Mutating a minibinder against an RsmF C-terminal domain

The binder covers a surface of helices, strands and loops that mixes aromatic side chains with charged ones. This surface belongs to an RsmF rRNA methyltransferase first C-terminal domain-containing protein from Lactobacillaceae, and the sequence shown may be just one domain.

Target: EQLELWQAFSQELVGTDLFASADLKLVGDYLYYSPKTWPRLANLRYLRPGLLLGVFKKKRFEPSYTLALALKPSQVKRVLAVSESEWENYVKGNVLTTVSSQKNGWYLLTCQQKGFAFGKKVNQQIKNFFPKALRFY

Starting binder, an 88-residue helical minibinder: QSKEEFLKIVKEILKEVLKEFSKSASPDQIKKLKKVVKEIEKIAKKNSSENVIKALKKLRKKSKNDKVLKKFLTEVMIEVLQELYLKQ

This is the structural model for those sequences.
């Protein structure tokens, strides 16, 4: 059940299994990726006890900000590019309005081709998951 | 969080972003970007990491009429914000 939630999220977001199931570790509700040999990811600098992928809530998986930073946009199927103005609003903690007709769900947000956060698209809105600690912009 | 380690990271970010922008920037734009890089490095030497992002925000606001510089500072800020999170 939890593994199925992760598998659904991972399949929709990346389409390939960058994070082999044998290398996953569950600590409480938190899912970590801790392989012997690391794939090429964007940001791997602070990995303890591995890469935090996200947390299981009732019937859903919520991805971590750390996962958003580790992925390269080229590795991700569900990417939403935003303008500088939209980036500025998002890092302030605001919900974005989008005209994209893409399916609802989790997206890696990019600005100037750089991934900077996850957002959850619900119809014409992108719900804000930018870390509260960084919202001093 | 070592200020020396953060300064090293900021210098790496500035070097990489400057290299990227120099591929398409005019000589005058490159000269201006290099001056801004030096200014940011000076700020990062003298300030906490939180104050560096506040200074970047002020510089970006002052640059609203210079599209290339504003985009440069946006990209630097994207990278610096990520490093602030990863360092915590």
């Amino acid at each position: 059940e939890q593994l199925e939630l992760w598998q659904a999220f991972s399949q929709e977001l990346v389409g390939t299994d960058l994070f082999a199931s044998a290398d996953l570790k569950l600590v409480g509700d938190y899912l970590y990726y801790s392989p012997k040999t690391w794939p090429r990811l964007a940001n791997l600098r602070y990995l303890r006890p591995g890469l935090l992928l996200g947390v299981f809530k009732k019937k859903r998986f919520e991805p971590s900000y750390t996962l958003a930073l580790a992925l390269k946009p080229s590795q991700v199927k569900r990417v939403l590019a935003v303008s500088e103005s939209e980036w500025e609003n998002y890092v302030k903690g605001n919900v974005l309005t989008t005209v994209s007709s893409q399916k609802n769900g989790w997206y890696l947000l990019t600005c100037q081709q750089k991934g900077f956060a996850f957002g959850k698209k619900v119809n014409q809105q992108i719900k804000n998951f930018f870390p509260k600690a960084l919202r001093f912009y | 969080q070592s200020k020396e380690e953060f300064l090293k990271i900021v210098k790496e970010i500035l070097k990489e972003v400057l290299k990227e922008f120099s591929k398409s920037a005019s000589p005058d734009q490159i000269k201006k970007l290099k001056k801004v890089v030096k200014e940011i490095e000076k700020i990062a030497k003298k300030n906490s990491s939180e104050n560096v992002i506040k200074a970047l925000k002020k510089l970006r606001k002052k640059s609203k009429n210079d599209k290339v510089l504003k985009k440069f500072l946006t990209e630097v800020m994207i990278e610096v914000l990520q490093e602030l999170y990863l360092k915590q």

Nothing here has been made or tested, and all structures and binding effects are computed. Each trial mutates the working design, meaning the best binder so far, and is compared with it.

Trial 1. L81Q replaces a helix 4 leucine that packs against target F136. With L81Q on the binder, predicted binding is down. The glutamine touches target F130 and F136 and hydrogen bonds to the backbone of L134. Binder M77 gains contact with F136, while binder L84 loses it. The new bond probably does not repay the cost of placing a polar amide among nonpolar side chains. L81 stays.

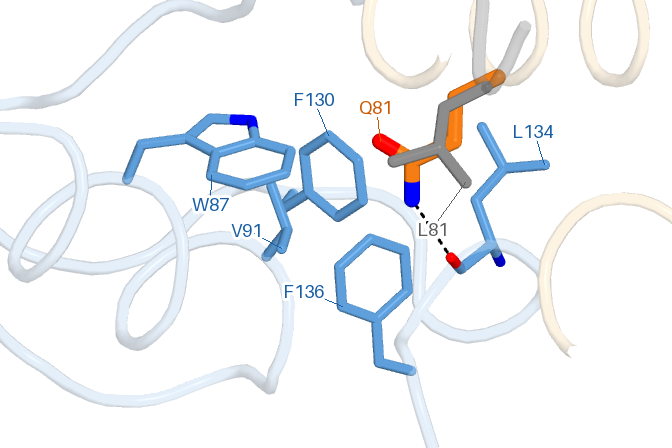
L81Q near target F130, L134 and F136, with the old side chain gray, the new one orange and target residues blue. Each close-up shows one of several predicted models, with close polar atoms joined by dashes; a bond that most other predictions lack is treated as absent in the text.

Trial 2. E20Y changes a helix 1 glutamate that has no steady contact with the target. As I read the prediction, E20Y is a loss for binding. The tyrosine finds no lasting partner either, although binder Y85 now touches target T66. The contacts do not explain the drop, and E20 stays.

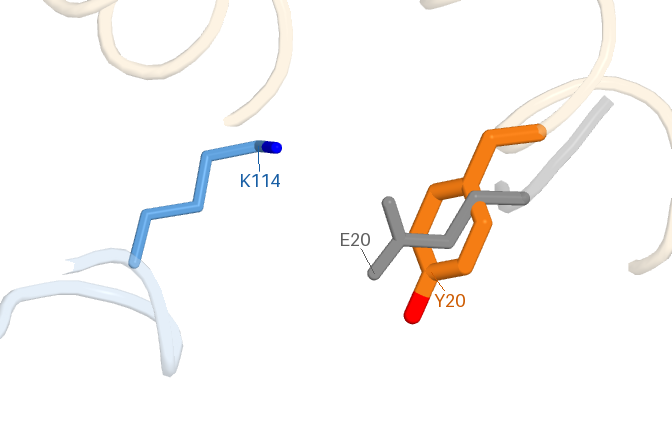
E20Y beside target K114.

Trial 3. E50S, I78M, Y85M and L86M go in together. Binder E50 grazes target F136, I78 packs against W87 and C111, Y85 against Y65, P131 and L134, and L86 against N43 and L69. The modeled complex suggests that this set greatly loosens binding. The methionines keep most of those partners and add others, but binder T74 loses its hydrogen bond to target E84, and binder L84 leaves F136. Flexible methionines may fit less snugly than the ring and branched chains they replace, though no single mutation can be blamed. The set is dropped.

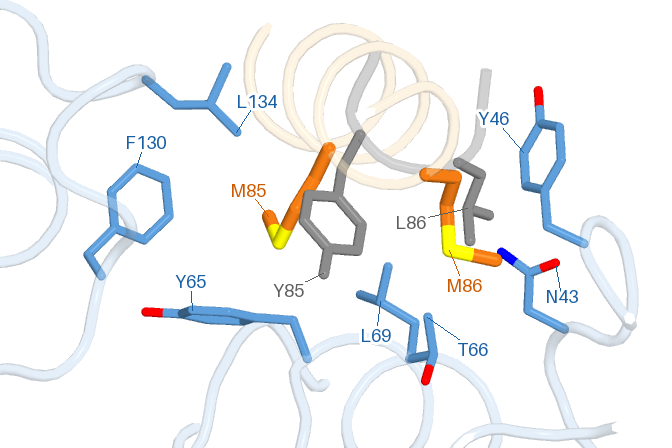
Y85M and L86M among target N43, Y46, Y65, L69 and L134.

Trial 4. The mutations are E20N, E50P, R60K and E75Q. Binder E20 and E50 make little or no contact, R60 forms salt bridges with target E84 and E88, and E75 pairs with K114 and hydrogen bonds to Q112. Together they severely compromise predicted affinity, and none is kept. No reliable binding pose emerges. Proline may disturb helix 3, and lysine may bridge two glutamates less well than arginine.

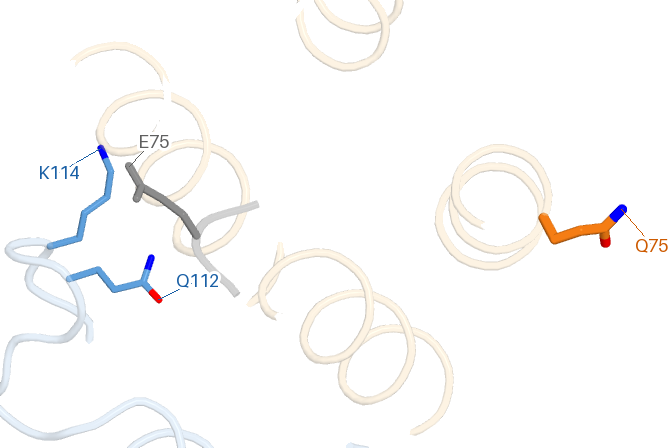
E75Q near target Q112 and K114, with the variant overlaid on the earlier pose.

Trial 5. This trial combines K57V, I78F, E83K and K87I. Binder K57 rests on target Y137, I78 sits against W87 and C111, E83 pairs with R45, and K87 has no steady partner. The likely effect is that binding gets much weaker, so the working design stands. The model cannot place the variant with confidence. Phenylalanine may crowd the space beside target W87, and a lysine facing R45 would turn attraction into repulsion.

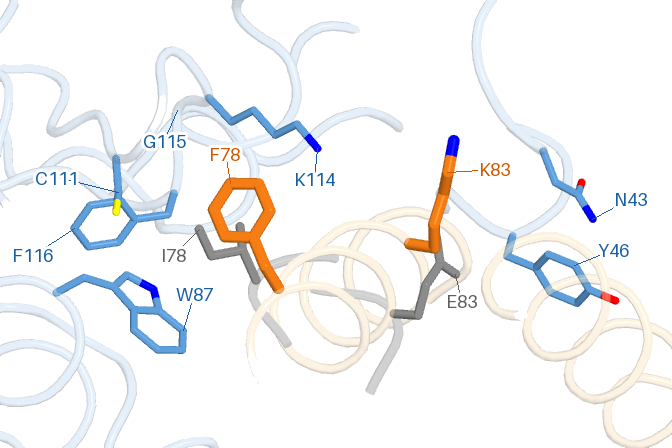
I78F and E83K near target N43, Y46, W87 and C111.

Trial 6. Q82K changes a helix 4 glutamine that packs against target L69 and hydrogen bonds to the backbone of G115. With Q82K on the binder, predicted binding is up, and this becomes the working design. Lysine keeps both interactions. Elsewhere, binder E20 gains a salt bridge to target K114, and binder L84 loses contact with F136. Lysine plausibly suits the spot because its carbon chain can lie along L69 while its charged tip donates a strong hydrogen bond to the backbone.

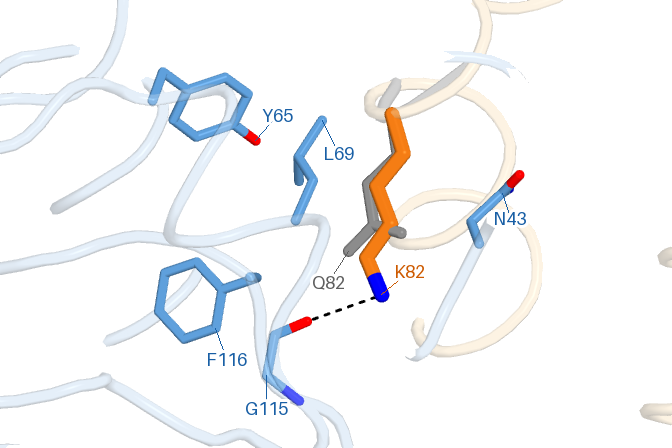
Q82K near target L69, G115 and F116.

Trial 7. E12D, F21L, I78V and E83G are made together. Binder E12 has no steady contact, F21 brushes target Q112, I78 packs against W87, C111 and K114, and E83 pairs with R45. I read this set as a large predicted loss for binding, and it is discarded. There is no trustworthy pose to inspect. Valine may underfill the space at 78, while glycine removes a salt bridge and tends to destabilize helices.

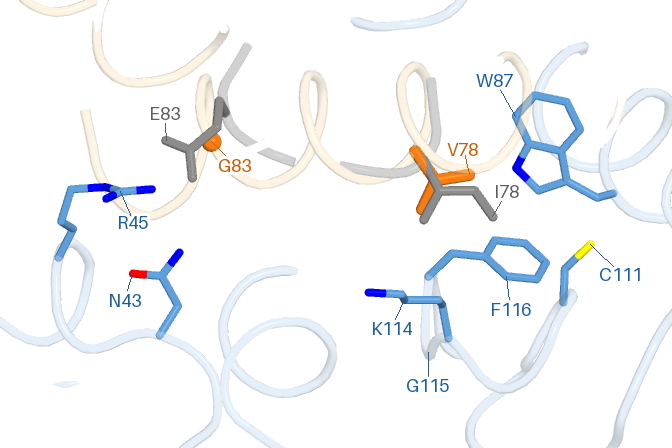
I78V and E83G near target R45, W87 and C111, with the variant overlaid on the earlier pose.

Trial 8. The mutations are K57P, R60Y, K71I and L81E. Binder R60 bridges target E84 and E88 and touches W87, while K71 pairs with E84 and contacts Q112. Binder K57 only grazes target F136 and Y137, as L81 now does W87, F130 and L134. The modeling suggests that the set sharply loosens binding, so it is not carried forward. No dependable pose results. Possible causes are the loss of two positive charges facing the target's glutamates, a proline within helix 3, and a carboxylate in nonpolar surroundings.

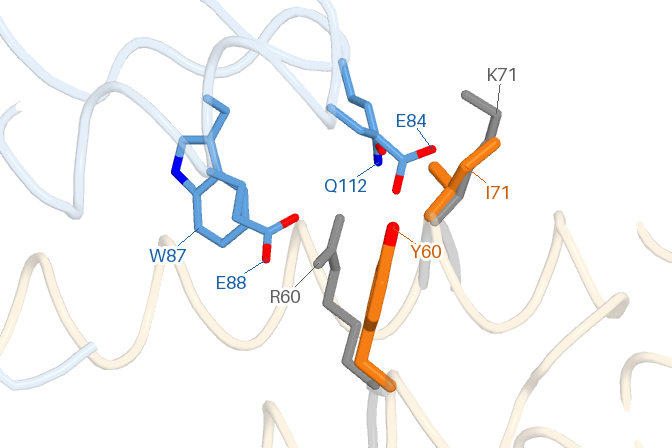
R60Y and K71I near target E84, W87, E88 and Q112, with the variant overlaid on the earlier pose.

Trial 9. This trial combines E50R, K57M, K70R and E75S. Binder E50 has no steady partner, K57 brushes target F136 and Y137, K70 brushes E84, and E75 engages Q112 and K114. The four mutations boost predicted affinity, and all enter the working design. Binder R50 packs against target F136, M57 against F136 and Y137, and R70 forms a salt bridge with E84. Binder S75 gives up the salt bridge to target K114 but still touches it and hydrogen bonds to Q112, while binder E79 adds packing against K114. Better coverage of the aromatic rings and the new charge pair could explain the gain, but the credit belongs to the set.

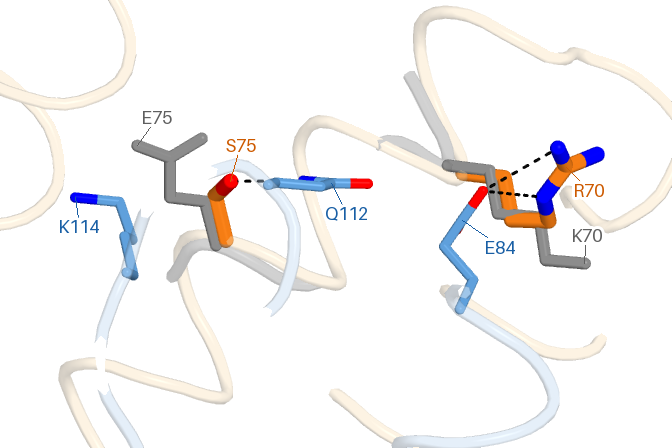
E75S and K70R near target E84, Q112 and K114.

Trial 10. S2T changes a loop serine near the binder's N-terminus that makes no steady target contact. The likely effect is that binding gets neither stronger nor weaker. Threonine is equally unengaged, as expected this far from the interface. S2 stays.

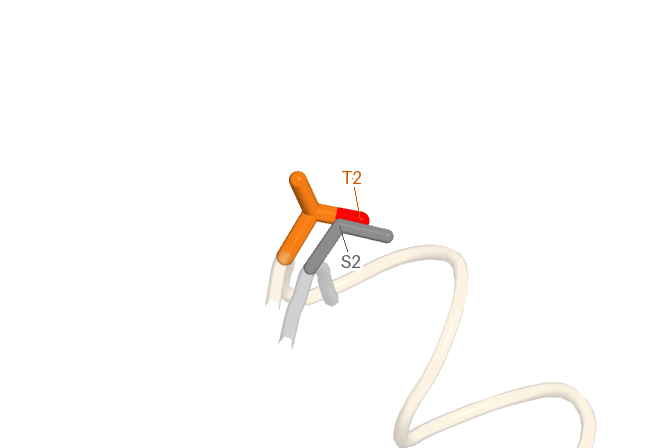
S2T, with no target residue close enough to draw.

Trial 11. S24V replaces a helix 1 serine that also lacks a steady target partner. With S24V on the binder, predicted binding is essentially flat. Valine makes no lasting contact, so its nonpolar surface presumably has nothing on the target to cover. S24 stays.

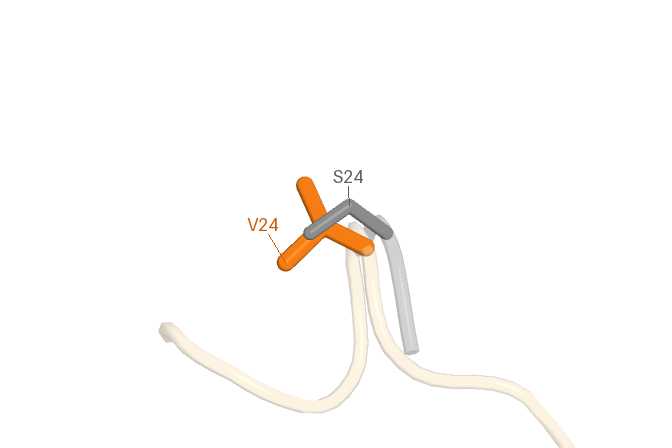
S24V, with no target residue within drawing range.

Trial 12. M57T, R70E, E79P and K82R go in together. Binder M57 lies on target F136 and Y137, R70 pairs with E84, E79 pairs with K114, and K82 contacts L69 and the G115 backbone. To my eye the prediction is a heavy loss for binding, and the set is dropped. The variant has no convincing pose. Glutamate at 70 would face a like charge, and proline at 79 removes a salt bridge and may kink the main binding helix. Even a mild K82R cannot be judged in this company.

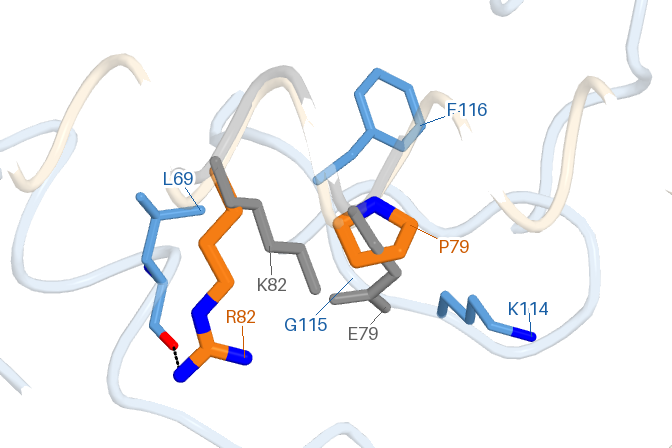
K82R and E79P near target L69, K114 and G115.

Trial 13. The mutations are R60M, T74R, S75Y and K87V. Binder R60 bridges target E84 and E88, T74 hydrogen bonds to E84 and packs against W87 and Q112, S75 contacts Q112 and K114, and K87 grazes Y46. The modeled complex suggests much looser binding, and none is kept. The binder shifts, with its R74 taking over the salt bridges to target E84 and E88 and its M60 touching W87. Binder Y75 lacks the hydrogen bond to target Q112, I78 trades W87 for F116, and E20 loses K114. The bulkier residues at 74 and 75 may push helix 4 out of its seat, a cost the new contacts apparently cannot cover.

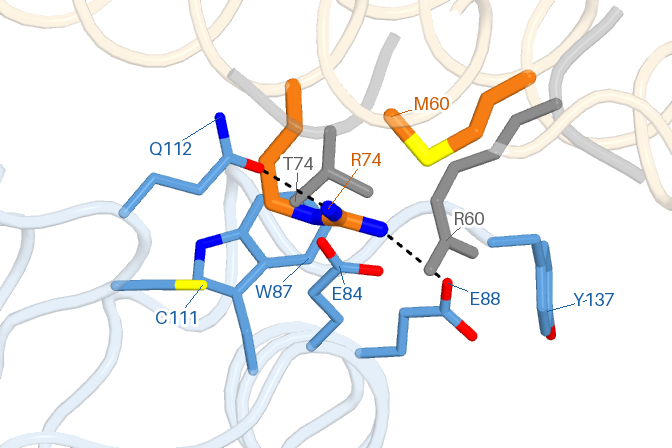
T74R and R60M near target E84, W87, E88 and Q112.

Trial 14. I53V shortens a helix 3 isoleucine that packs against target F136. The mutation leaves predicted affinity about where it is. Valine still reaches F136, and binder L84 picks up target L134. Either branched side chain seems adequate here, and I53 stays.

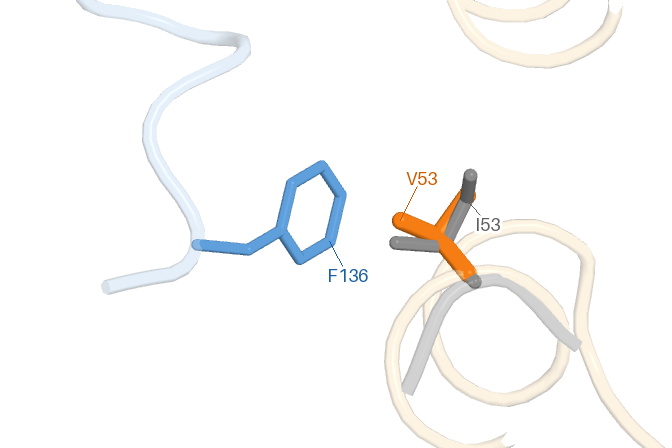
I53V beside target F136.

Trial 15. This trial combines M57I, R60E, R70Q and L86W. Binder M57 covers target F136 and Y137, R60 pairs with E84 and E88, R70 with E84, and L86 packs against N43, Y46 and L69. The likely effect is far weaker binding, so the working design stands. The model settles on no credible pose. The set removes two positive charges from the acidic patch and adds a negative one, and tryptophan may be too large for the leucine's place.

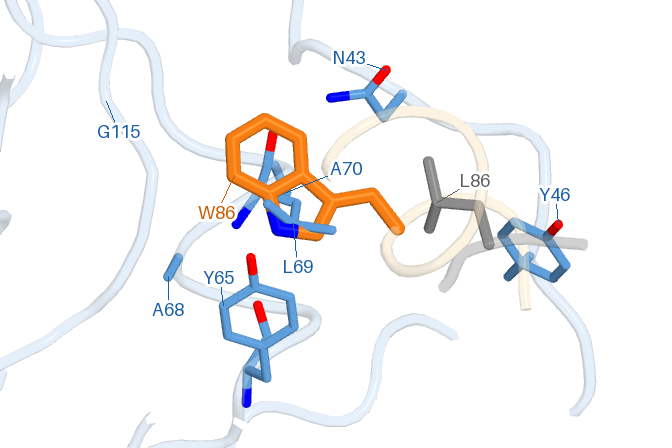
L86W near target N43, Y46 and L69, with the variant overlaid on the earlier pose.

Trial 16. L81Q is tried again on the current working design, where the leucine packs against target F136. With L81Q on the binder, predicted binding is down once more. Glutamine touches target F130, L134 and F136 and again hydrogen bonds to the L134 backbone. The same result in two backgrounds supports the inference that this spot prefers a nonpolar side chain. L81 stays.

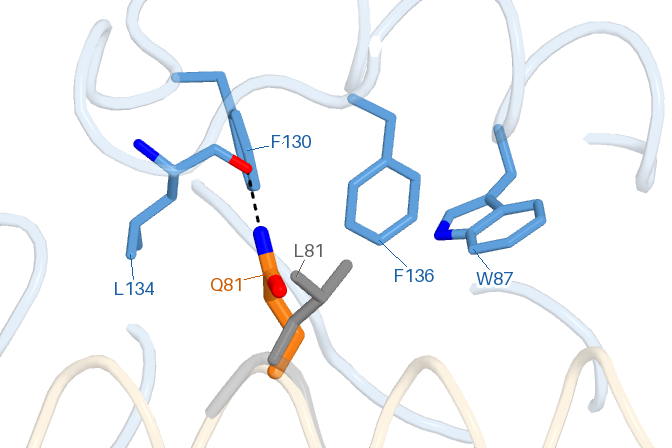
L81Q among target W87, F130, L134 and F136.

The best design overall comes from trial 9. It carries E50R, K57M, K70R, E75S and Q82K, and is predicted to bind far better than the start, with a confidently modeled interface.

Final binder: QSKEEFLKIVKEILKEVLKEFSKSASPDQIKKLKKVVKEIEKIAKKNSSRNVIKALMKLRKKSKNDKVLRKFLTSVMIEVLKELYLKQ

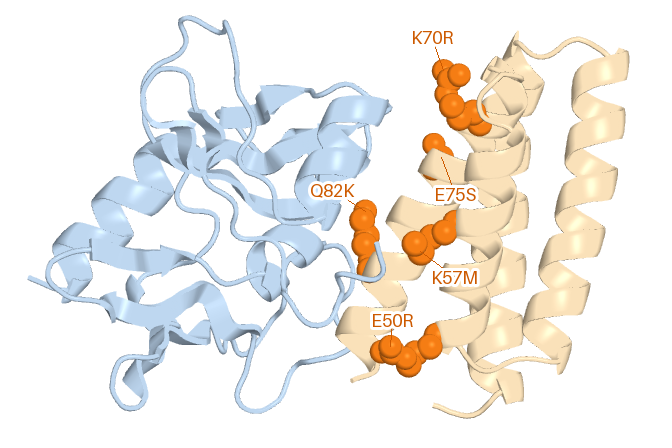
The final complex, with the target pale blue, the binder pale orange and side chains that differ from the start as orange spheres.

The predictions favor a binder that lays helix 4 across this site, supported by helix 3. Target F136 and Y137 are best covered by nonpolar surface, supplied by binder I53 (or valine), M57, L81, L84 and the arginine at 50. Binder M77 and I78 pack against target W87, Y85 against Y65, P131 and L134, and L86 against N43, Y46 and L69.

Around that packing, the predictions favor complementary charges: binder R60, R70 and K71 at the acidic patch of target E84 and E88, binder E20 and E79 at K114, and binder E83 at R45. Small hydroxyl side chains at binder 74 and 75 hydrogen bond to target E84 and Q112, and lysine at 82 reaches the G115 backbone.

The clearest things to avoid are glutamine at 81 and tyrosine at 20, each unfavorable on its own. Helix prolines, reversed charges, loss of R60, replacement of I78 and bulky residues at 74 and 75 also look risky, though that evidence comes only from combined mutations.